# Learning nanobody design against a Streptomyces RelE/ParE toxin

The target is a type II toxin-antitoxin system RelE/ParE family toxin from Streptomyces.

Target sequence: MSADWHWDYDPDHEHVAGGIPGHVVAEVERLASQLVDLARTGIDVSDFGNGPRPGGLRRMDAAGGWFYFLVAPRATLIIIVRIVPPFDAL

Starting nanobody (VHH), numbered sequentially along the chain: QVQLVESGGGLVQPGGSLRLSCAASGFTFNDVFSNWVRQPPGKGLEWVSDITPHRGIETYVDSVEGRFTIIRDNDKKMVYLQMTSLKTEDTAVYYCAKDGFDPSGDYLYHEGQGTQVTVSS

Computed backbone of the complex, before any changes:
Amino acid sequence: MSADWHWDYDPDHEHVAGGIPGHVVAEVERLASQLVDLARTGIDVSDFGNGPRPGGLRRMDAAGGWFYFLVAPRATLIIIVRIVPPFDAL
Amino acid sequence: QVQLVESGGGLVQPGGSLRLSCAASGFTFNDVFSNWVRQPPGKGLEWVSDITPHRGIETYVDSVEGRFTIIRDNDKKMVYLQMTSLKTEDTAVYYCAKDGFDPSGDYLYHEGQGTQVTVSS
């Protein structure tokens, strides 16, 4: 059901976002929520962001850094797998 | 040394089934995704399927959705692609691939030599 779209971390918040400055995490989560909102309206978000090929692991800029994510339509899930903050935010 | 060895390809009629295998060795990476990619005759590489390292979440390209299943067996260090309802457009060299992040956080990518799948009457 398209209304079941969510985002989450793989494996979890502490593994992916632990130690990352709060404003960077907040922006990543805001962008993930926007992707979820679009997916809930029926927009195909599988090719959003950048990557070496259509589909698969995607990358998106956030807060001067970037994050990696995967779109899993069968699970109705956007999965954040890594956040890379800008050097000056460390 | 990282090594990926595919097997299980062959000739099959439309509507048939095949199971591809990928034996993986030499991995010391964290957060490694297991992938299948394919190269149809005269075309570029096309991503087929992914499975995430921790939660085992599967993704598929639209054209194989509902017909192909990626399977990971951590005990045997094997990844499989179970293919059913095969079509002539599934003809390709299929590659097992791994991408992810090393402990330093750098992106890494490895792929095997490939196995030929031919779907033909």

All structures and changes in binding here are computed, not measured.

## Round 1: P53->H

Binder P53, in the CDR2 loop, only grazes target D10. Would P53->H loosen the nanobody's grip?

No, the predicted grip stays about the same, so the starting design remains the template, the best design so far. Histidine finds no lasting partner. Binder D99 gains a salt bridge with target R53 while binder H54 and R55 lose some contact with target D10, and these changes may offset each other.

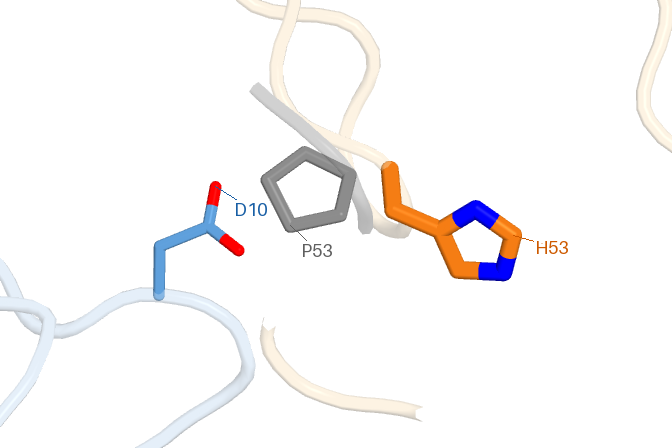
P53->H beside target D10, with the old side chain gray, the new one orange and the target blue. Dashes in these pictures mark polar contacts in a single prediction; the text goes by what most predictions agree on, which may be fewer bonds.

## Round 2: Y107->E

Binder Y107, in CDR3, brushes target L57. Is the Y107->E version a better binder than the template?

Yes, it is predicted to bind better and becomes the template. The glutamate makes no steady contact, so its benefit appears indirect. Binder T52 now hydrogen-bonds to and rests against target D10, while target R74 gains packing from binder E65 and loses its salt bridge with binder E58.

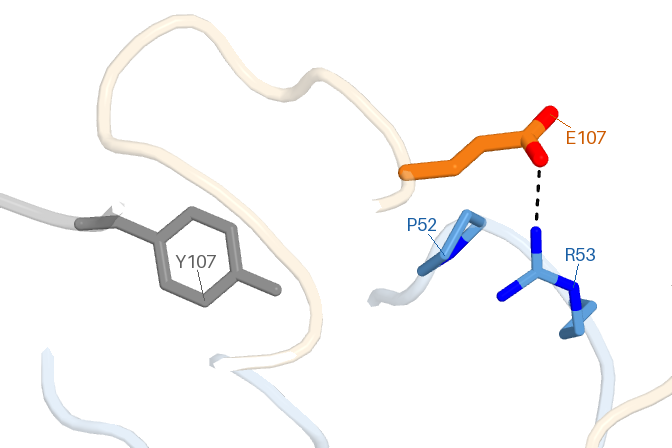
Y107->E with target P52 and R53, the old binder laid onto the new pose.

## Round 3: R55->Y

Binder R55, in CDR2, forms a salt bridge with target D8 and a hydrogen bond to the backbone of target Y9. It also lies against target D10 and P11, its own backbone bonding to D10. Could R55->Y cost the binder some grip?

Yes, the predicted grip loosens greatly. Tyrosine keeps the contacts with target D10 and P11 and adds a hydrogen bond to the P11 backbone, but the links to D8 and Y9 vanish. Those probably need arginine's long, positively charged side chain.

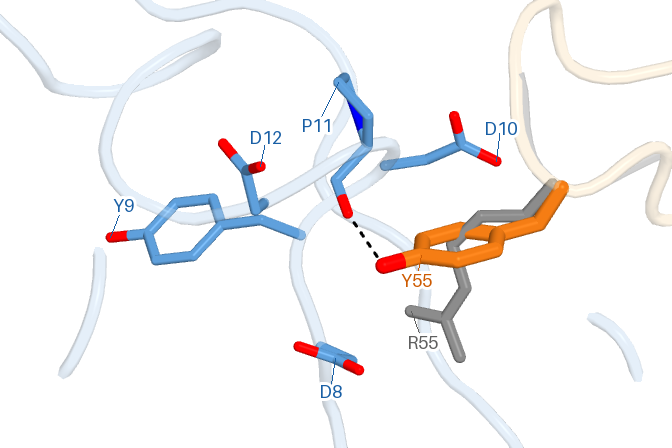
R55->Y with target D8, Y9, D10, P11 and D12.

## Round 4: F33->L/T52->I/P103->D/E107->Y

Binder F33, in CDR1, rests on target L57, L70 and V81. Binder T52 hydrogen-bonds to target D10 and touches D10 and I79, while binder P103 and E107 have no steady partners. Should F33->L/T52->I/P103->D/E107->Y be considered a gain-of-binding variant?

No, it is predicted to lose binding. In a shifted pose, binder L33 meets target G56 and L70, I52 meets target L70 and I79, and Y107 meets target Y68. Isoleucine cannot supply threonine's hydrogen bond, and round 2's mutation is undone, but no single change can be blamed.

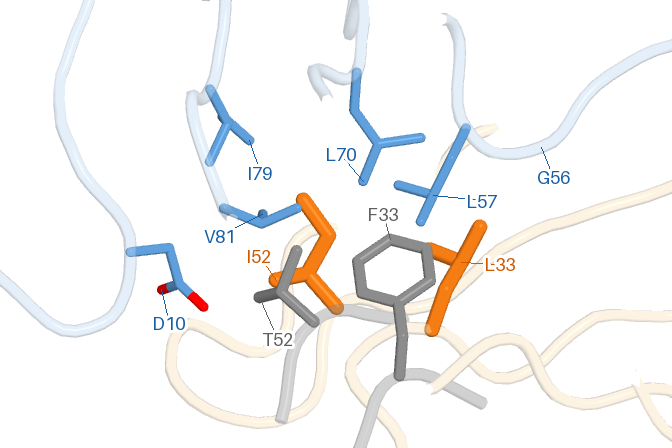
T52->I and F33->L with target D10, G56, L57, L70, I79 and V81.

## Round 5: P53->D

The template's P53 has only fleeting contact with target D10. Does P53->D improve complementarity at the interface?

No, modelled binding worsens. Aspartate finds no partner, and its binder neighbours T52 and H54 lose some contact with target D10, although contacts appear at target R74 and R82. An acid near D10 may be repelled, or the loop may change shape.

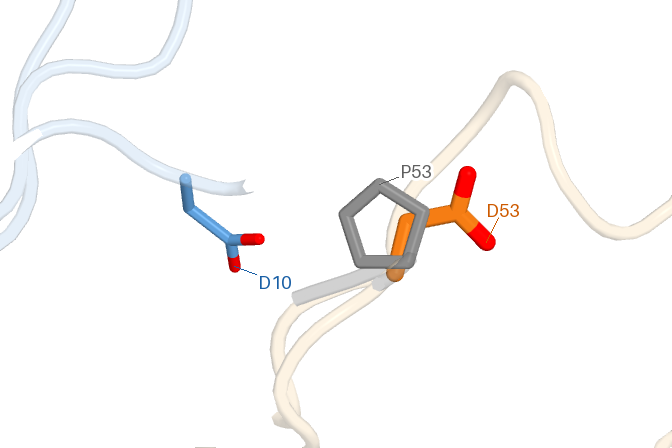
P53->D beside target D10.

## Round 6: T52->N

Binder T52, in CDR2, sits against target D10 and I79 and hydrogen-bonds to D10. How would T52->N change engagement with the target?

It weakens predicted engagement sharply. No reliable bound arrangement emerges, so the new contacts are unknown. Threonine plausibly fits because its compact side chain offers both a hydroxyl for the acid and a methyl for the nonpolar neighbour.

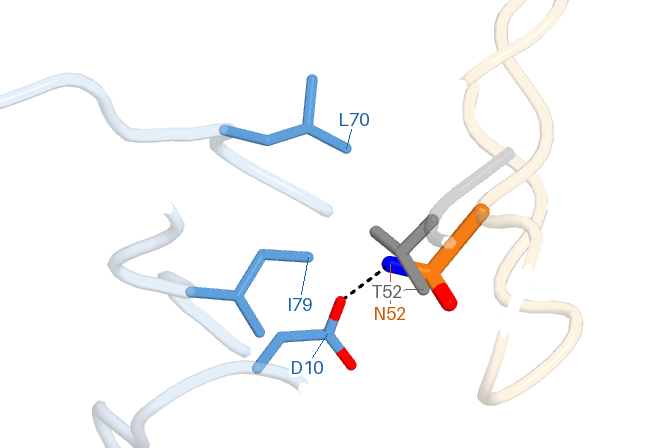
T52->N with target D10, L70 and I79.

## Round 7: D50->M/G56->H/F101->Y/D102->Q

In the binder, D50 touches target L70, G56 skims target D10, F101 rests on target L57 and Y68, and D102 has no steady partner. Would the D50->M/G56->H/F101->Y/D102->Q variant lose grip?

Yes, its grip is expected to loosen. Binder M50 meets target G56 and L70, Y101 moves to target V81 and R82, and the Q102 backbone bonds to target Y68. Binder T52 and H54 give up contacts with target D10, a possible cause that cannot be traced to one mutation.

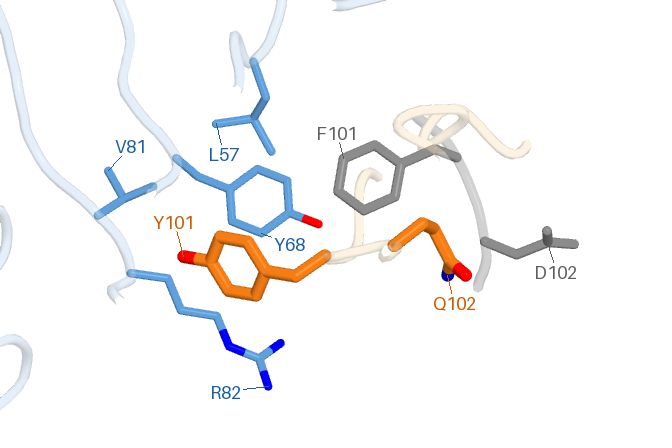
F101->Y and D102->Q with target L57, Y68, V81 and R82, the old binder laid onto the new pose.

## Round 8: F33->W

Binder F33 covers the hydrophobic patch of target L57, L70 and V81. Does F33->W make a better binder than the template?

No, the two are predicted to be on par, and the template stays. Tryptophan touches target L57 and V81 but not L70, suggesting that a larger ring adds nothing useful.

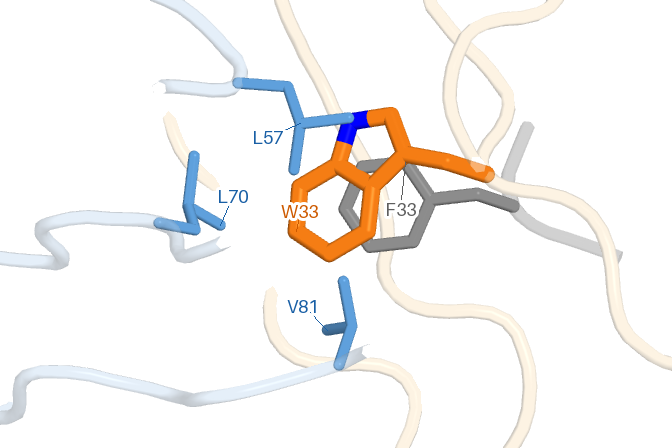
F33->W with target L57, L70 and V81.

## Round 9: G56->N

Binder G56, in CDR2, scarcely reaches target D10. Could G56->N cost some grip?

No, the computed grip stays much as before, and glycine is kept. Asparagine also just skims target D10, and binder E65 stops packing against target R74. The position seems to have room for this side chain without rewarding it.

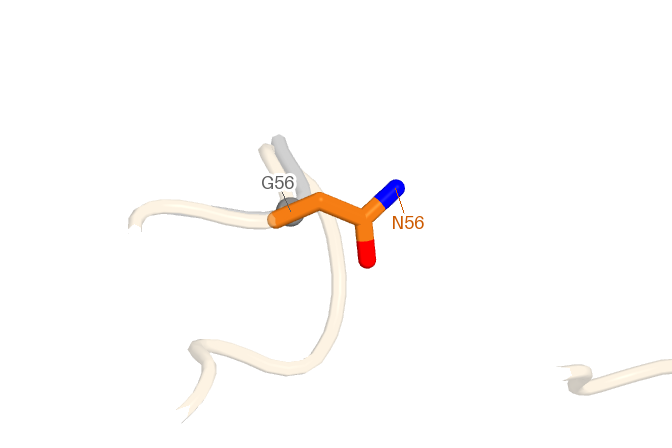
G56->N, with no target residue close enough to be drawn.

## Round 10: H54->I

Binder H54, in CDR2, lies against target loop residues D10 and P11, and its backbone hydrogen-bonds to D10. Is H54->I a gain-of-binding mutation?

No, it loses binding in the prediction. Isoleucine retains only the contact with target P11. A branched, nonpolar side chain probably suits that proline but makes a poor neighbour for the charged D10.

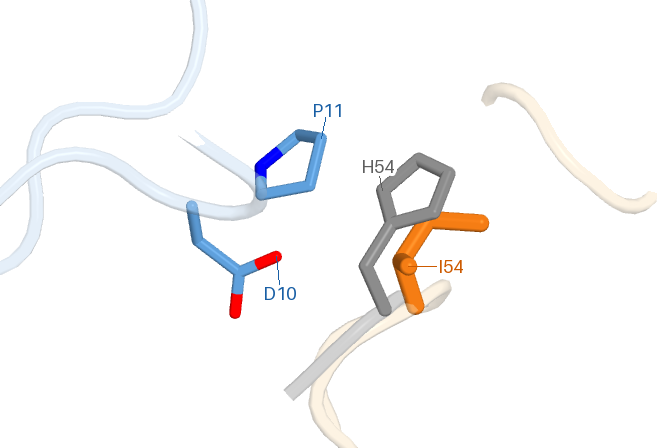
H54->I with target D10 and P11.

## Round 11: R55->N

Binder R55 spans target D8 through P11, pairing its charge with D8. Does the shorter, polar side chain of R55->N improve the fit?

No, predicted binding worsens. Asparagine hydrogen-bonds to target D10 and the P11 backbone but loses D8 and Y9, as tyrosine does. New hydrogen bonds nearby apparently cannot replace arginine's reach and charge.

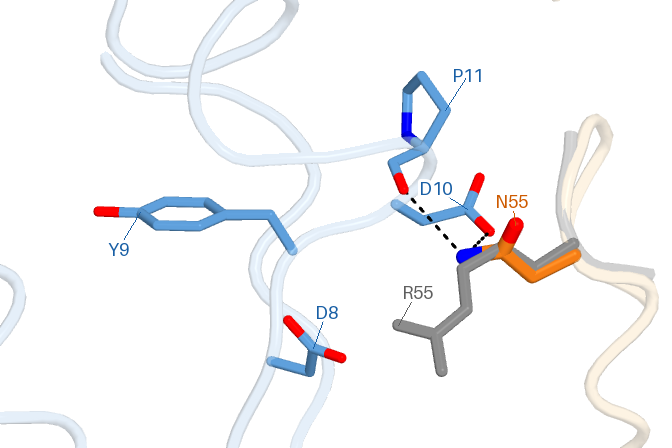
R55->N with target D8, Y9, D10 and P11.

## Round 12: H54->T

The template's H54 touches both target D10 and P11. What would H54->T do to engagement?

It weakens engagement in the model. Threonine stays against target P11, but the packing and backbone hydrogen bond with D10 disappear. A small polar side chain seems unable to stand in for the ring.

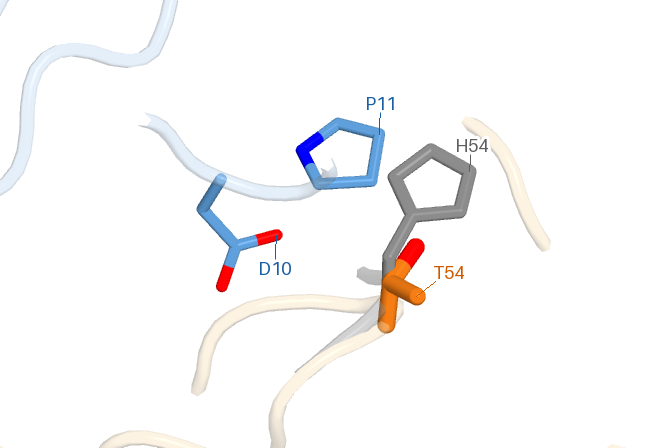
H54->T with target D10 and P11.

## Round 13: T28->N/S34->M/G100->D/D106->N

Binder T28 and S34, in and beside CDR1, and G100 and D106, in CDR3, all lack steady target contacts. If the T28->N/S34->M/G100->D/D106->N variant were made, would it lose grip?

Yes, its predicted grip loosens. The new residues also find no lasting partners, and binder P103 gains packing against target W66. The contacts do not explain the loss.

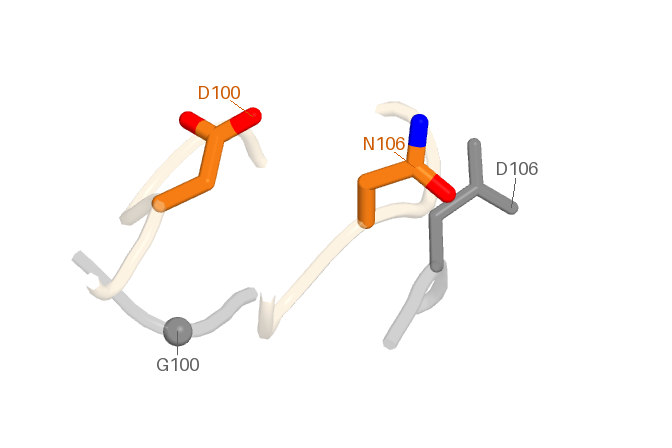
D106->N and G100->D, with no target residue close enough to be drawn.

## Round 14: D50->F

Binder D50, at the base of CDR2, rests against L70 on a target strand. Is the D50->F version the better binder?

No, it is predicted to be poorer. Phenylalanine still touches target L70, and binder Y109 reaches target R53, but binder H54 loses its hold on target D10. Although a ring suits leucine chemically, its bulk may displace CDR2.

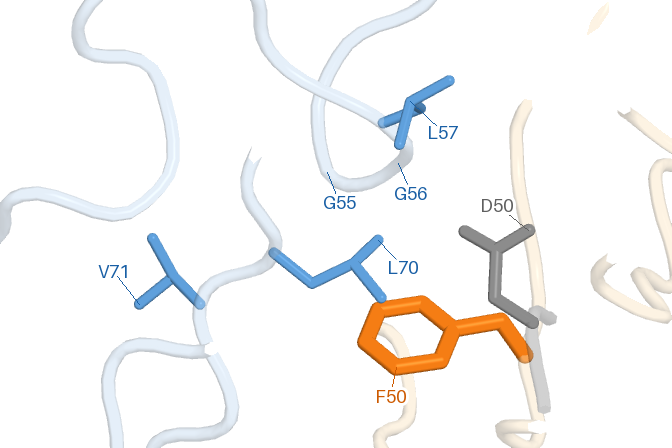
D50->F with target G55, G56, L57, L70 and V71.

## Round 15: H54->Q

Binder H54 leans on target D10 and P11, with a backbone bond to D10. Could H54->Q, which keeps a polar side chain of similar length, cost some grip?

Yes, the modelled grip loosens. Glutamine touches only target P11, and binder R55 also loses its backbone bond to target D10. Isoleucine, threonine and glutamine all let go of D10, suggesting that histidine's flat ring helps seat the loop.

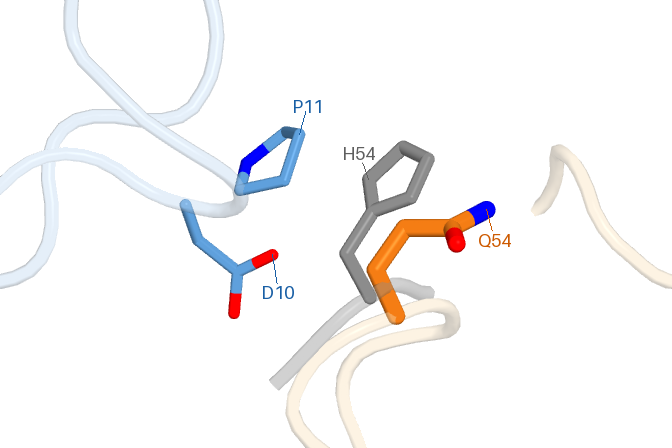
H54->Q with target D10 and P11.

## Round 16: T28->N/V32->A/G100->T/D106->N

Binder T28 and V32 in CDR1, like G100 and D106 in CDR3, make no lasting target contact. Should T28->N/V32->A/G100->T/D106->N count as a gain-of-binding variant?

No, the predicted effect is about neutral, and the template stays. Binder N106 grazes target W66 and Y68, and gains at target R53 and R74 may balance losses at target D10, L57 and L70. Round 13 shares T28->N/D106->N, so its loss may involve S34->M or G100->D, though neither is isolated.

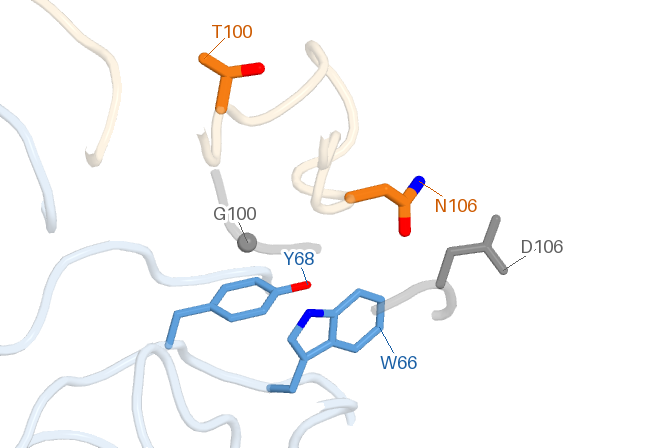
D106->N and G100->T with target W66 and Y68, the old binder laid onto the new pose.

## Round 17: F33->G

Binder F33 presses its ring against target L57, L70 and V81. Does F33->G, which removes the side chain, improve complementarity?

Yes, predicted binding improves greatly, and this variant becomes the template. Glycine has no steady contact. At target R74, binder E58 regains its salt bridge and binder Y60 packs in, while binder E65 loses its packing. Similar R74 gains accompany poorer variants in rounds 5 and 7, so they are not a full explanation. Removing a bulky group may let the surrounding loops settle more comfortably.

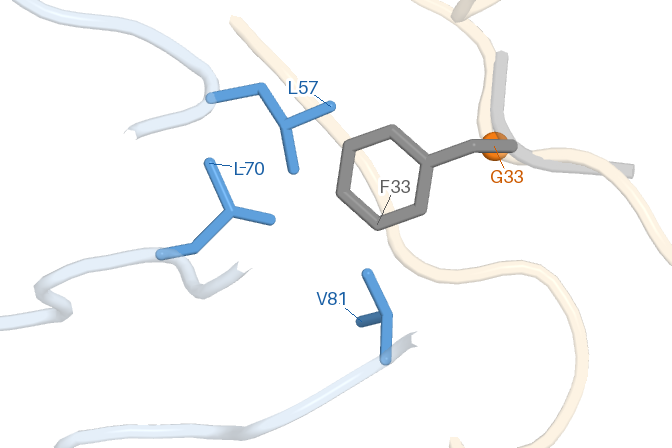
F33->G with target L57, L70 and V81.

## Round 18: V32->A/G33->V/G100->N/P103->S

Binder V32, G33 and P103 have no steady partners, and G100 lightly brushes target L57 and Y68. How would V32->A/G33->V/G100->N/P103->S change engagement?

It strengthens predicted engagement, and all four mutations enter the template. Of the new residues, only V33 makes steady contact, with target V81. Further along CDR3, binder D106 gains a salt bridge with target R59 and binder L108 settles on target L57 and Y68, while binder D99 leaves L57. A better-seated CDR3 may explain the gain, but the credit belongs to the whole set.

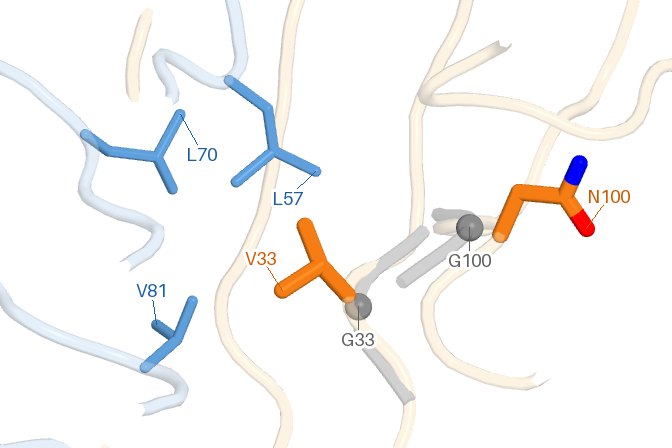
G33->V and G100->N with target L57, L70 and V81.

## Round 19: P53->L

Binder P53 still makes only glancing contact with target D10. Would the P53->L variant lose grip?

Yes, its grip is predicted to loosen, so proline stays. Leucine likewise just grazes target D10, but binder L108 leaves target L57 and Y68, and binder Y109 loses its hydrogen bond to the target L57 backbone. The cost appears indirect, perhaps through a change in how CDR3 meets the target.

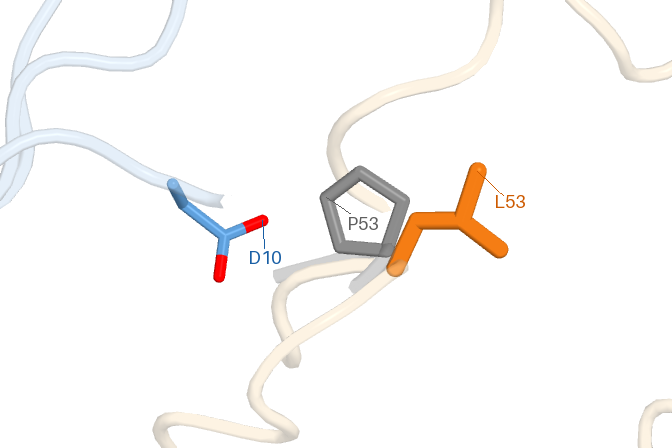
P53->L beside target D10.

## The design with V32->A/F33->V/G100->N/P103->S/Y107->E

The best design overall is the template from round 18, built through rounds 2 and 17. It is predicted to bind far better than the starting nanobody, with a confidently modelled interface.

Final sequence: QVQLVESGGGLVQPGGSLRLSCAASGFTFNDAVSNWVRQPPGKGLEWVSDITPHRGIETYVDSVEGRFTIIRDNDKKMVYLQMTSLKTEDTAVYYCAKDNFDSSGDELYHEGQGTQVTVSS

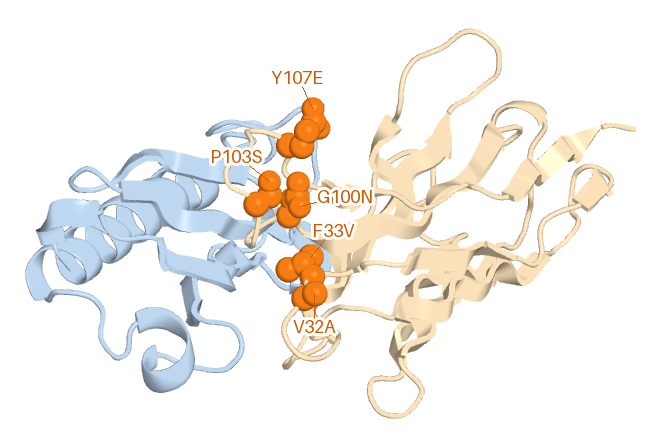
The whole final complex, with the target pale blue, the binder pale orange and the side chains that differ from the start as orange spheres.

## What this target wants from a binder

The predictions favor a precise CDR2 fit along target D8 through P11. That means a small hydroxyl-bearing threonine at binder position 52, a histidine ring at 54 and a long, positive arginine at 55. Every replacement tried at these positions lowers predicted binding, most severely T52->N and R55->Y. At binder position 53, proline or histidine is favored over aspartate or leucine.

Facing target L57, L70 and V81, the predictions favor a small residue at binder position 33: glycine, or valine together with its companion mutations. They also prefer aspartate to phenylalanine at binder position 50, and glutamate to tyrosine at 107.

In the final model, binder F101, L108 and Y109 supply large hydrophobic side chains around target L57, with F101 and L108 also covering target Y68. Binder acids meet the target's arginines, D106 pairing with R59, and E58 and E65 with the helical R74. Binder W47, I57, T59 and Y60 add packing. None of these is mutated alone, so their importance is inferred from contacts.

The predictions argue against disturbing the contacts around target D8 and D10, and against placing aromatic bulk at binder positions 33 or 50 simply because the facing surface is hydrophobic.